The target is a DUF4469 domain-containing protein from Flavobacteriales.

Target sequence: MSVYSQTTVEPEFIGECMVLKNDQSTVLLEKHMTQTRSAMNAGMIITGFGSMKSKLQIEGCCSATKLKPGEDIQFIVRAVDNNTDPMAIIKIFEFDSNKKFRRAELASVNSFGTTKTNKLHYLNFSGKKYGQSSYLITLKDKQPGEYGITVTNPNSLDEKSTIIATFSIL

Starting minibinder sequence: SIEEQIEAYRNILKGIINRLENNEYTDPEFRFFIRFLKKVQRYLEKLEKSGEGSSPQVRQLVRRLRRVVRRVSRLINEAKRRRQ

The predicted pose of the binder on its target:
Amino acid sequence: MSVYSQTTVEPEFIGECMVLKNDQSTVLLEKHMTQTRSAMNAGMIITGFGSMKSKLQIEGCCSATKLKPGEDIQFIVRAVDNNTDPMAIIKIFEFDSNKKFRRAELASVNSFGTTKTNKLHYLNFSGKKYGQSSYLITLKDKQPGEYGITVTNPNSLDEKSTIIATFSIL
Amino acid sequence: SIEEQIEAYRNILKGIINRLENNEYTDPEFRFFIRFLKKVQRYLEKLEKSGEGSSPQVRQLVRRLRRVVRRVSRLINEAKRRRQ
């Protein structure tokens, strides 16, 4: 007697993410292509004191995908392959948002070379292989907010651009 | 950690690429980009000499950073030629 499982459904392109609902249906997260920009204050340019910051920004206050913290929150995340620890290549982070924009600081380096990478609050998750090139991610942190998911793509031809999938937790 | 440092440098350099490609910088900013690139290059040399960049995961991060370093170096050289 055989027990049949449902077929796996993977996002079509690297960096795409789907919500996996309890009924096993999927909804593709909206994605944004944005460019990283680095800026420094005038004081740092002239004096050498201060910091250079790397940031990204996407338009709009809020993701169209709104998730409830009282339910399991799972994603299917497409990568180049699924042979690397997902904690090393998938980052889930919270935006600072307002009515018009969602913003995140990726890095800060002061004039002495000391760096800080965690102006982003990275969310904890567990992950396992899913299909041929994807991961099934289960989110552990479920606080209200606006969030982004990025996936490392070693084959990307444009190093300044970032693809971000978005979701909200109510 | 070493991974966090490499990623921070890469993210900063990615944002510098944006400034260089769009010609959105002043002369003092351009000189700072050159100094920062040199700082990252020295850091990479130290990692290579110390062997701290040898694990498979760190090697991959180093490779990605080197790619961005090369692109920033090319953009700076192109900008220097335009200014002559």

All structures and binding outcomes here are computed, and none comes from experiment.

## Candidate 1

The mutation modeled is E to K at position 29, and it appears to impair binding severely. In the starting design, the initial reference, binder E29 in helix 2 rests against target I45. The variant cannot be placed reliably on the target, so contacts do not explain the loss.

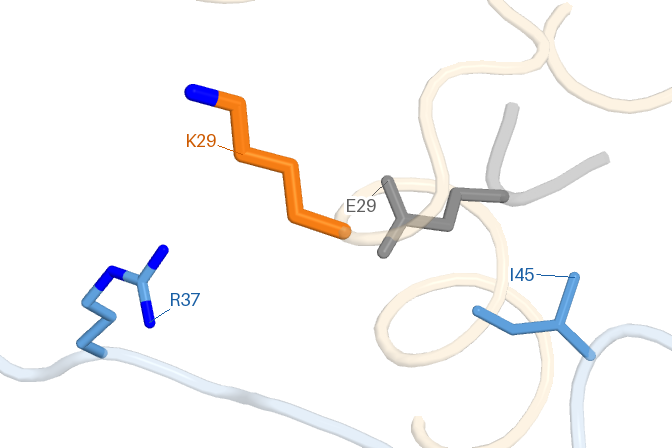
E to K at position 29, overlaid on the reference pose near target R37 and I45, with the old side chain gray, the new one orange and target residues blue. Throughout, dashed lines are the polar contacts of just the one model drawn; a bond that most other predictions lack is treated as absent in the text.

## Candidate 2

With K to E at position 14 and G to N at position 15, predicted affinity falls sharply. In helix 1, binder K14 lies against target T36, E159 and K160, while binder G15 grazes target T36, R37 and S38. No dependable pose emerges. Repulsion from target E159 and crowding at binder position 15 are both possible causes.

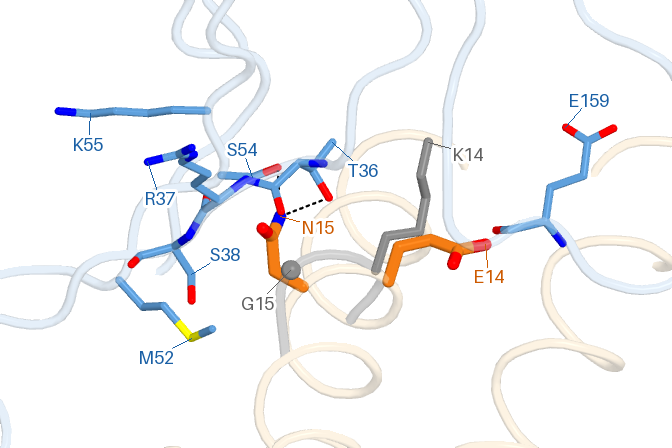
K to E at position 14 and G to N at position 15, near target T36, R37, S38 and E159.

## Candidate 3

For P to G at position 28, the computed verdict is inconsequential. Binder P28 in helix 2 leans on target I45, which glycine hardly reaches, and binder I12 loses contact with target V109. Neither contact seems essential here.

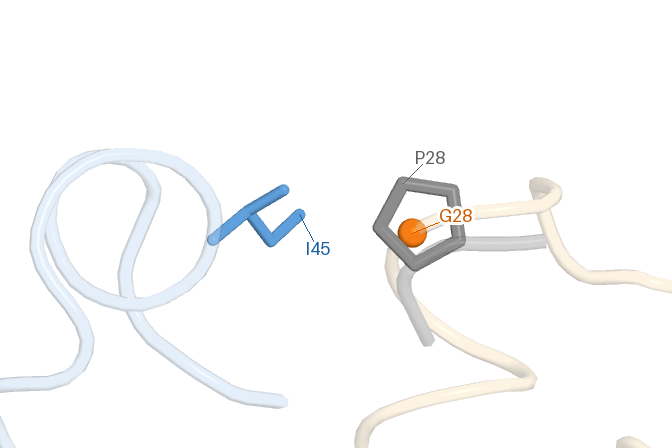
P to G at position 28, beside target I45.

## Candidate 4

Consider Q to D at position 5 with E to R at position 29. Relative to the reference, predicted affinity is greatly lowered. Binder Q5 in helix 1 originally hydrogen-bonds to target T115, but the variant's placement is uncertain. As in candidate 1, a positive charge at position 29 may be unfavorable, although the shorter aspartate could also contribute.

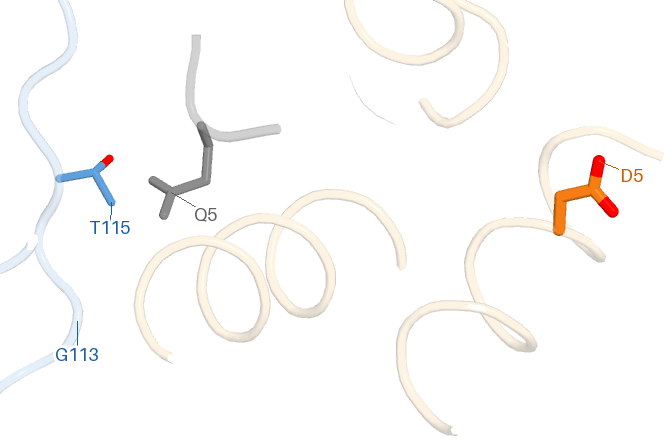
Q to D at position 5, overlaid on the reference pose near target G113 and T115.

## Candidate 5

Modeling suggests that, with A to W at position 8 and F to W at position 33, the binder loses much of its affinity. In the reference, binder A8 in helix 1 meets target T115, and binder F33 in helix 2 meets target M40 and M52. Tryptophan may be too bulky at either site, but no trustworthy pose is available to check this.

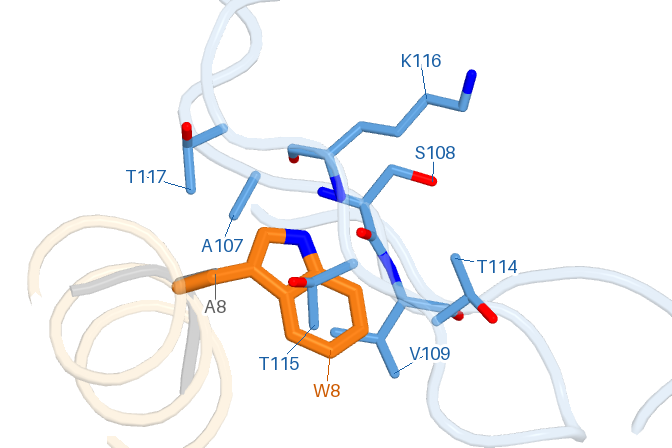
A to W at position 8, overlaid on the reference pose near target A107, V109 and T115.

## Candidate 6

Modeled here are G to A at position 15 and Q to F at position 60, which appear to enhance binding greatly. The added methyl of binder A15 settles against target S38 and S54. In helix 3, binder Q60 has no stable partner, whereas F60 lies on target T152 and P154. Both mutations plausibly bury more nonpolar surface, though their contributions are not separated. This candidate becomes the reference.

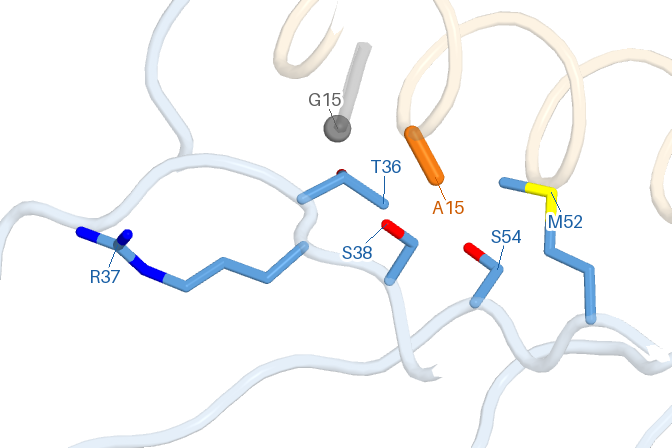
G to A at position 15, near target T36, S38, M52 and S54.

## Candidate 7

When N to L at position 11 and K to L at position 14 enter the binder, predicted affinity holds. Binder L11 in helix 1 keeps the backbone hydrogen bond to target S54 and the contact with target L106, and adds target A107. Binder L14 reaches target T36, E159 and K160, where the reference lysine meets only T36. The extra contacts bring no net gain, and the pair is not retained.

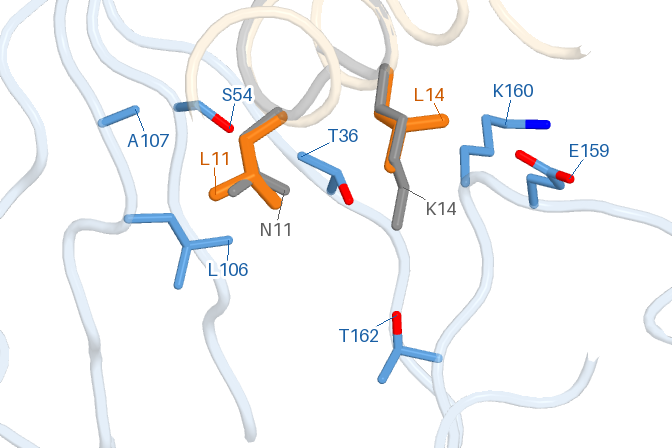
N to L at position 11 and K to L at position 14, near target T36, L106, A107, E159 and K160.

## Candidate 8

For N to G at position 11 with R to Y at position 63, the predicted verdict is strongly detrimental. Binder G11 retains the backbone bond to target S54 but loses target L106, and glycine may also destabilize the helix. In helix 3, binder Y63 gives up the arginine's glancing contact with target P154. Either mutation could be responsible.

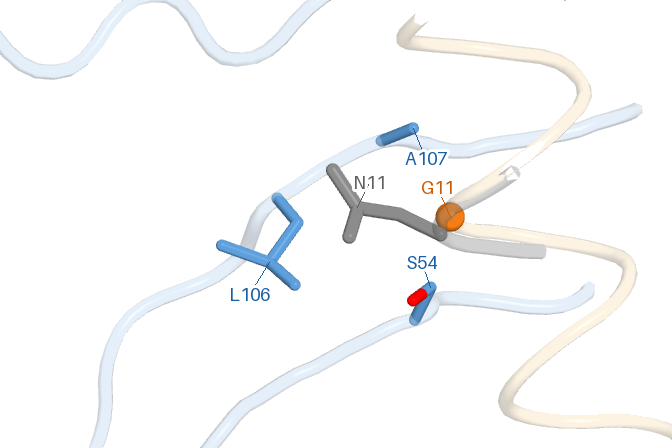
N to G at position 11, near target S54, L106 and A107.

## Candidate 9

Consider R to Q at position 63 with V to F at position 68. Computed affinity is neither raised nor lowered. Neither new helix 3 side chain engages the target consistently, and the old ones do little in the reference, which may explain the tolerance. Elsewhere, binder F60 gains target A88 and I89, while binder E21 loses its salt bridge to target K160.

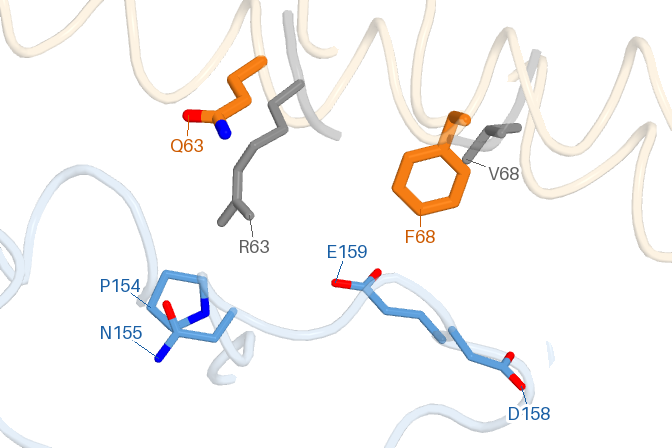
R to Q at position 63 and V to F at position 68, near target P154, N155, D158 and E159.

## Candidate 10

Modeling suggests that, with P to L at position 28, the binder retains its affinity. Binder P28 now sits against target I46 and T47, whereas leucine only brushes I46. Together with the glycine result, this implies that proline's contacts matter little.

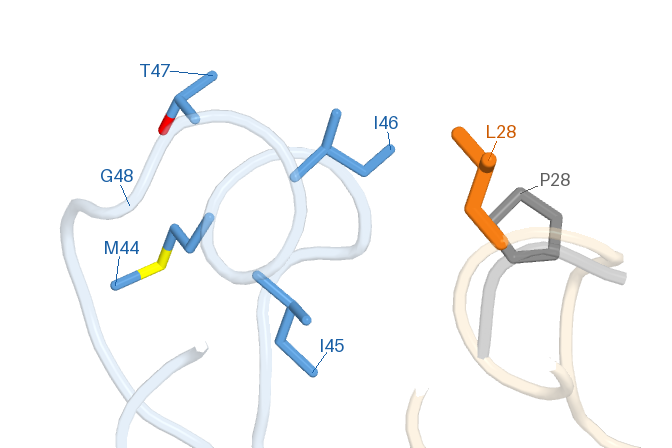
P to L at position 28, near target I45, I46 and T47.

## Candidate 11

The mutation modeled is R to V at position 64, and it appears to weaken binding drastically. Binder R64 in helix 3 lies against target T152, and the variant has no reliable docking position. The short, branched valine may lose that contact, and it also favors helices less than arginine does.

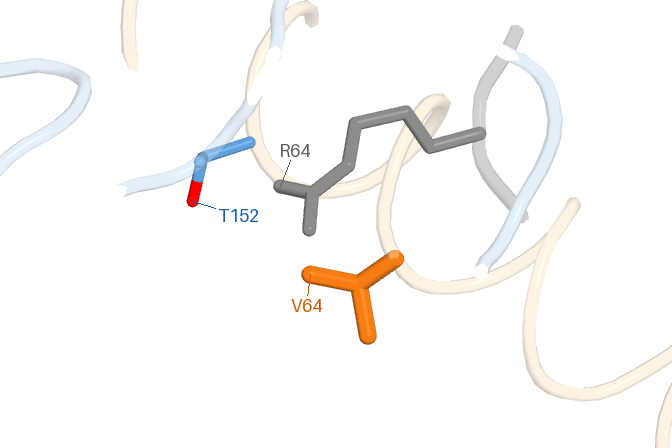
R to V at position 64, overlaid on the reference pose beside target T152.

## Candidate 12

With K to L at position 14 alone, predicted affinity rises. Binder L14 keeps the contact with target T36 and adds target E159 and K160. Leucine plausibly fits against the nonpolar stems of these charged residues while removing a positive charge near target K160. The comparison with candidate 7 suggests that leucine at position 11 offsets this benefit. This candidate becomes the reference.

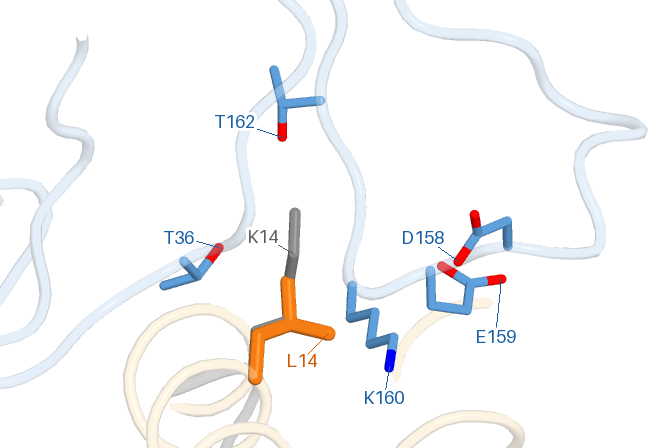
K to L at position 14, near target T36, E159 and K160.

## Candidate 13

For E to M at position 29 with R to E at position 71, the computed verdict is beneficial. Binder E29 lies among target M40, M44 and I45, a nonpolar patch likely to suit methionine, which touches M40 and I45. In helix 3, binder R71 sits near the like charge of target K160, whereas E71 forms a salt bridge with it. Binder R64 also gains a salt bridge to target E159. Either mutation may account for the gain, and both pass into the reference.

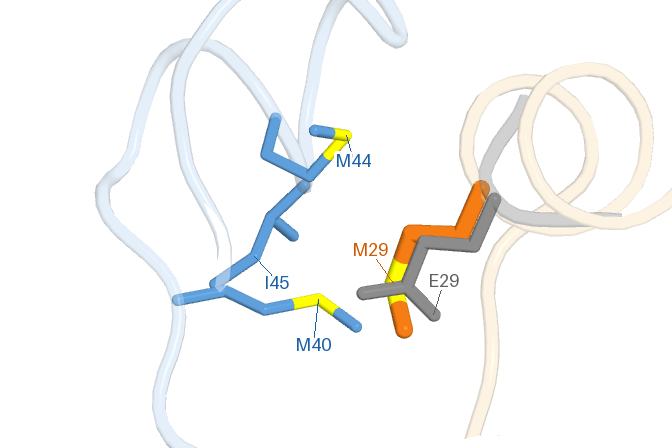
E to M at position 29, near target M40, M44 and I45.

## Candidate 14

Consider N to D at position 11 with A to G at position 15. Relative to the reference, predicted affinity is essentially unchanged. Binder D11 preserves the asparagine's contacts with target S54 and L106. Binder G15 only skims target S38 and S54, while binder I12 gains target M52. The alanine is thus apparently dispensable in this setting, although compensation is possible.

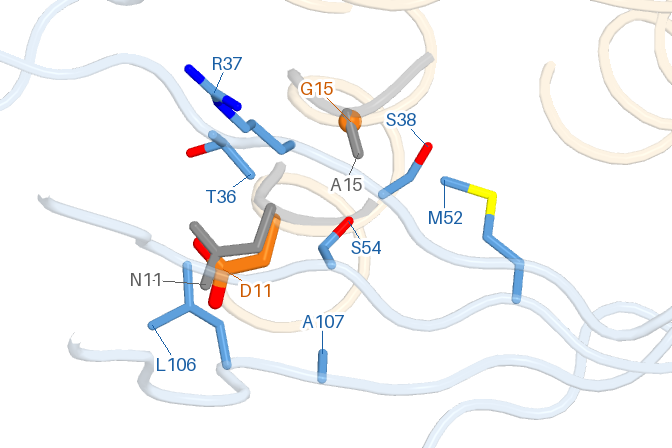
N to D at position 11 and A to G at position 15, near target S38, M52, S54 and L106.

## Candidate 15

Modeling suggests that, with I to F at position 16 and F to Y at position 36, the binder keeps its affinity. Binder F16 in helix 1 meets target M52, as isoleucine does. Binder Y36 in helix 2 stays against target V109 and G113 and hydrogen-bonds to target T115. Binder Q5 and A8 lose their contacts with that threonine, perhaps canceling any benefit.

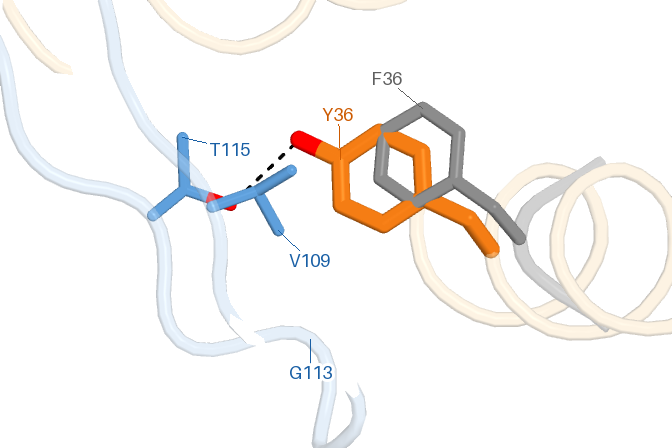
F to Y at position 36, near target V109, G113 and T115.

## Candidate 16

Modeled here is F to W at position 60, which appears to leave binding unaffected. Both rings rest on target T152 and P154, so the larger one finds no additional partner. The reference stands.

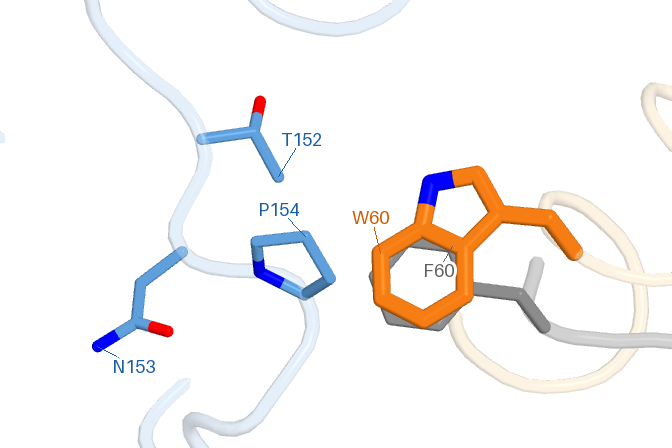
F to W at position 60, near target T152, N153 and P154.

## Final design

Candidate 13 is the best design overall, with predicted binding far better than that of the start. It carries K to L at position 14, G to A at position 15, E to M at position 29, Q to F at position 60 and R to E at position 71.

Final sequence: SIEEQIEAYRNILLAIINRLENNEYTDPMFRFFIRFLKKVQRYLEKLEKSGEGSSPQVRFLVRRLRRVVREVSRLINEAKRRRQ

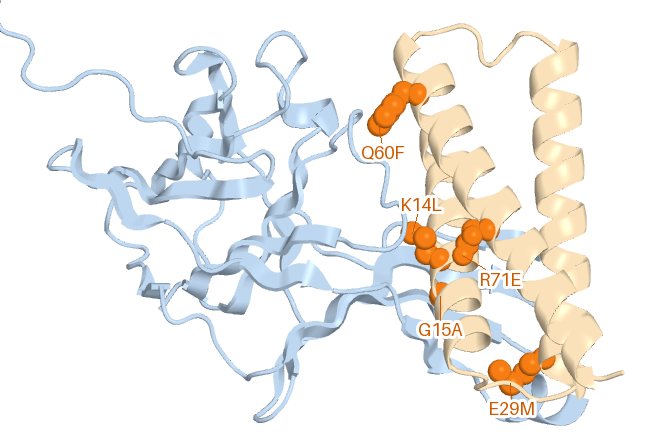
The final complex, with the target pale blue, the binder pale orange and side chains that differ from the start as orange spheres.

## What the predictions favor

The predictions favor nonpolar contacts from all three binder helices. In helix 1, the best-isolated gain is leucine at position 14, against target T36 and E159. Nearby, the models support a small residue at position 15, asparagine or aspartate at 11, and hydrophobic residues at 12 and 16 facing target V109 and M52. In helix 2, binder M29, F32, F33 and F36 cover target M40, M44, I45 and V109, while position 28 tolerates change. In helix 3, either phenylalanine or tryptophan at position 60 suits target T152 and P154.

Complementary charges complete the modeled interface. Binder R10, R64 and R67 pair with target E159, and binder E21 and E71 pair with target K160.

The predictions argue against a positive charge at binder position 29 and valine at 64. Tryptophan at 8 or 33, glycine at 11, glutamate at 14, asparagine at 15, aspartate at 5 and tyrosine at 63 also warrant caution, although each fares poorly only in a test that includes a second mutation.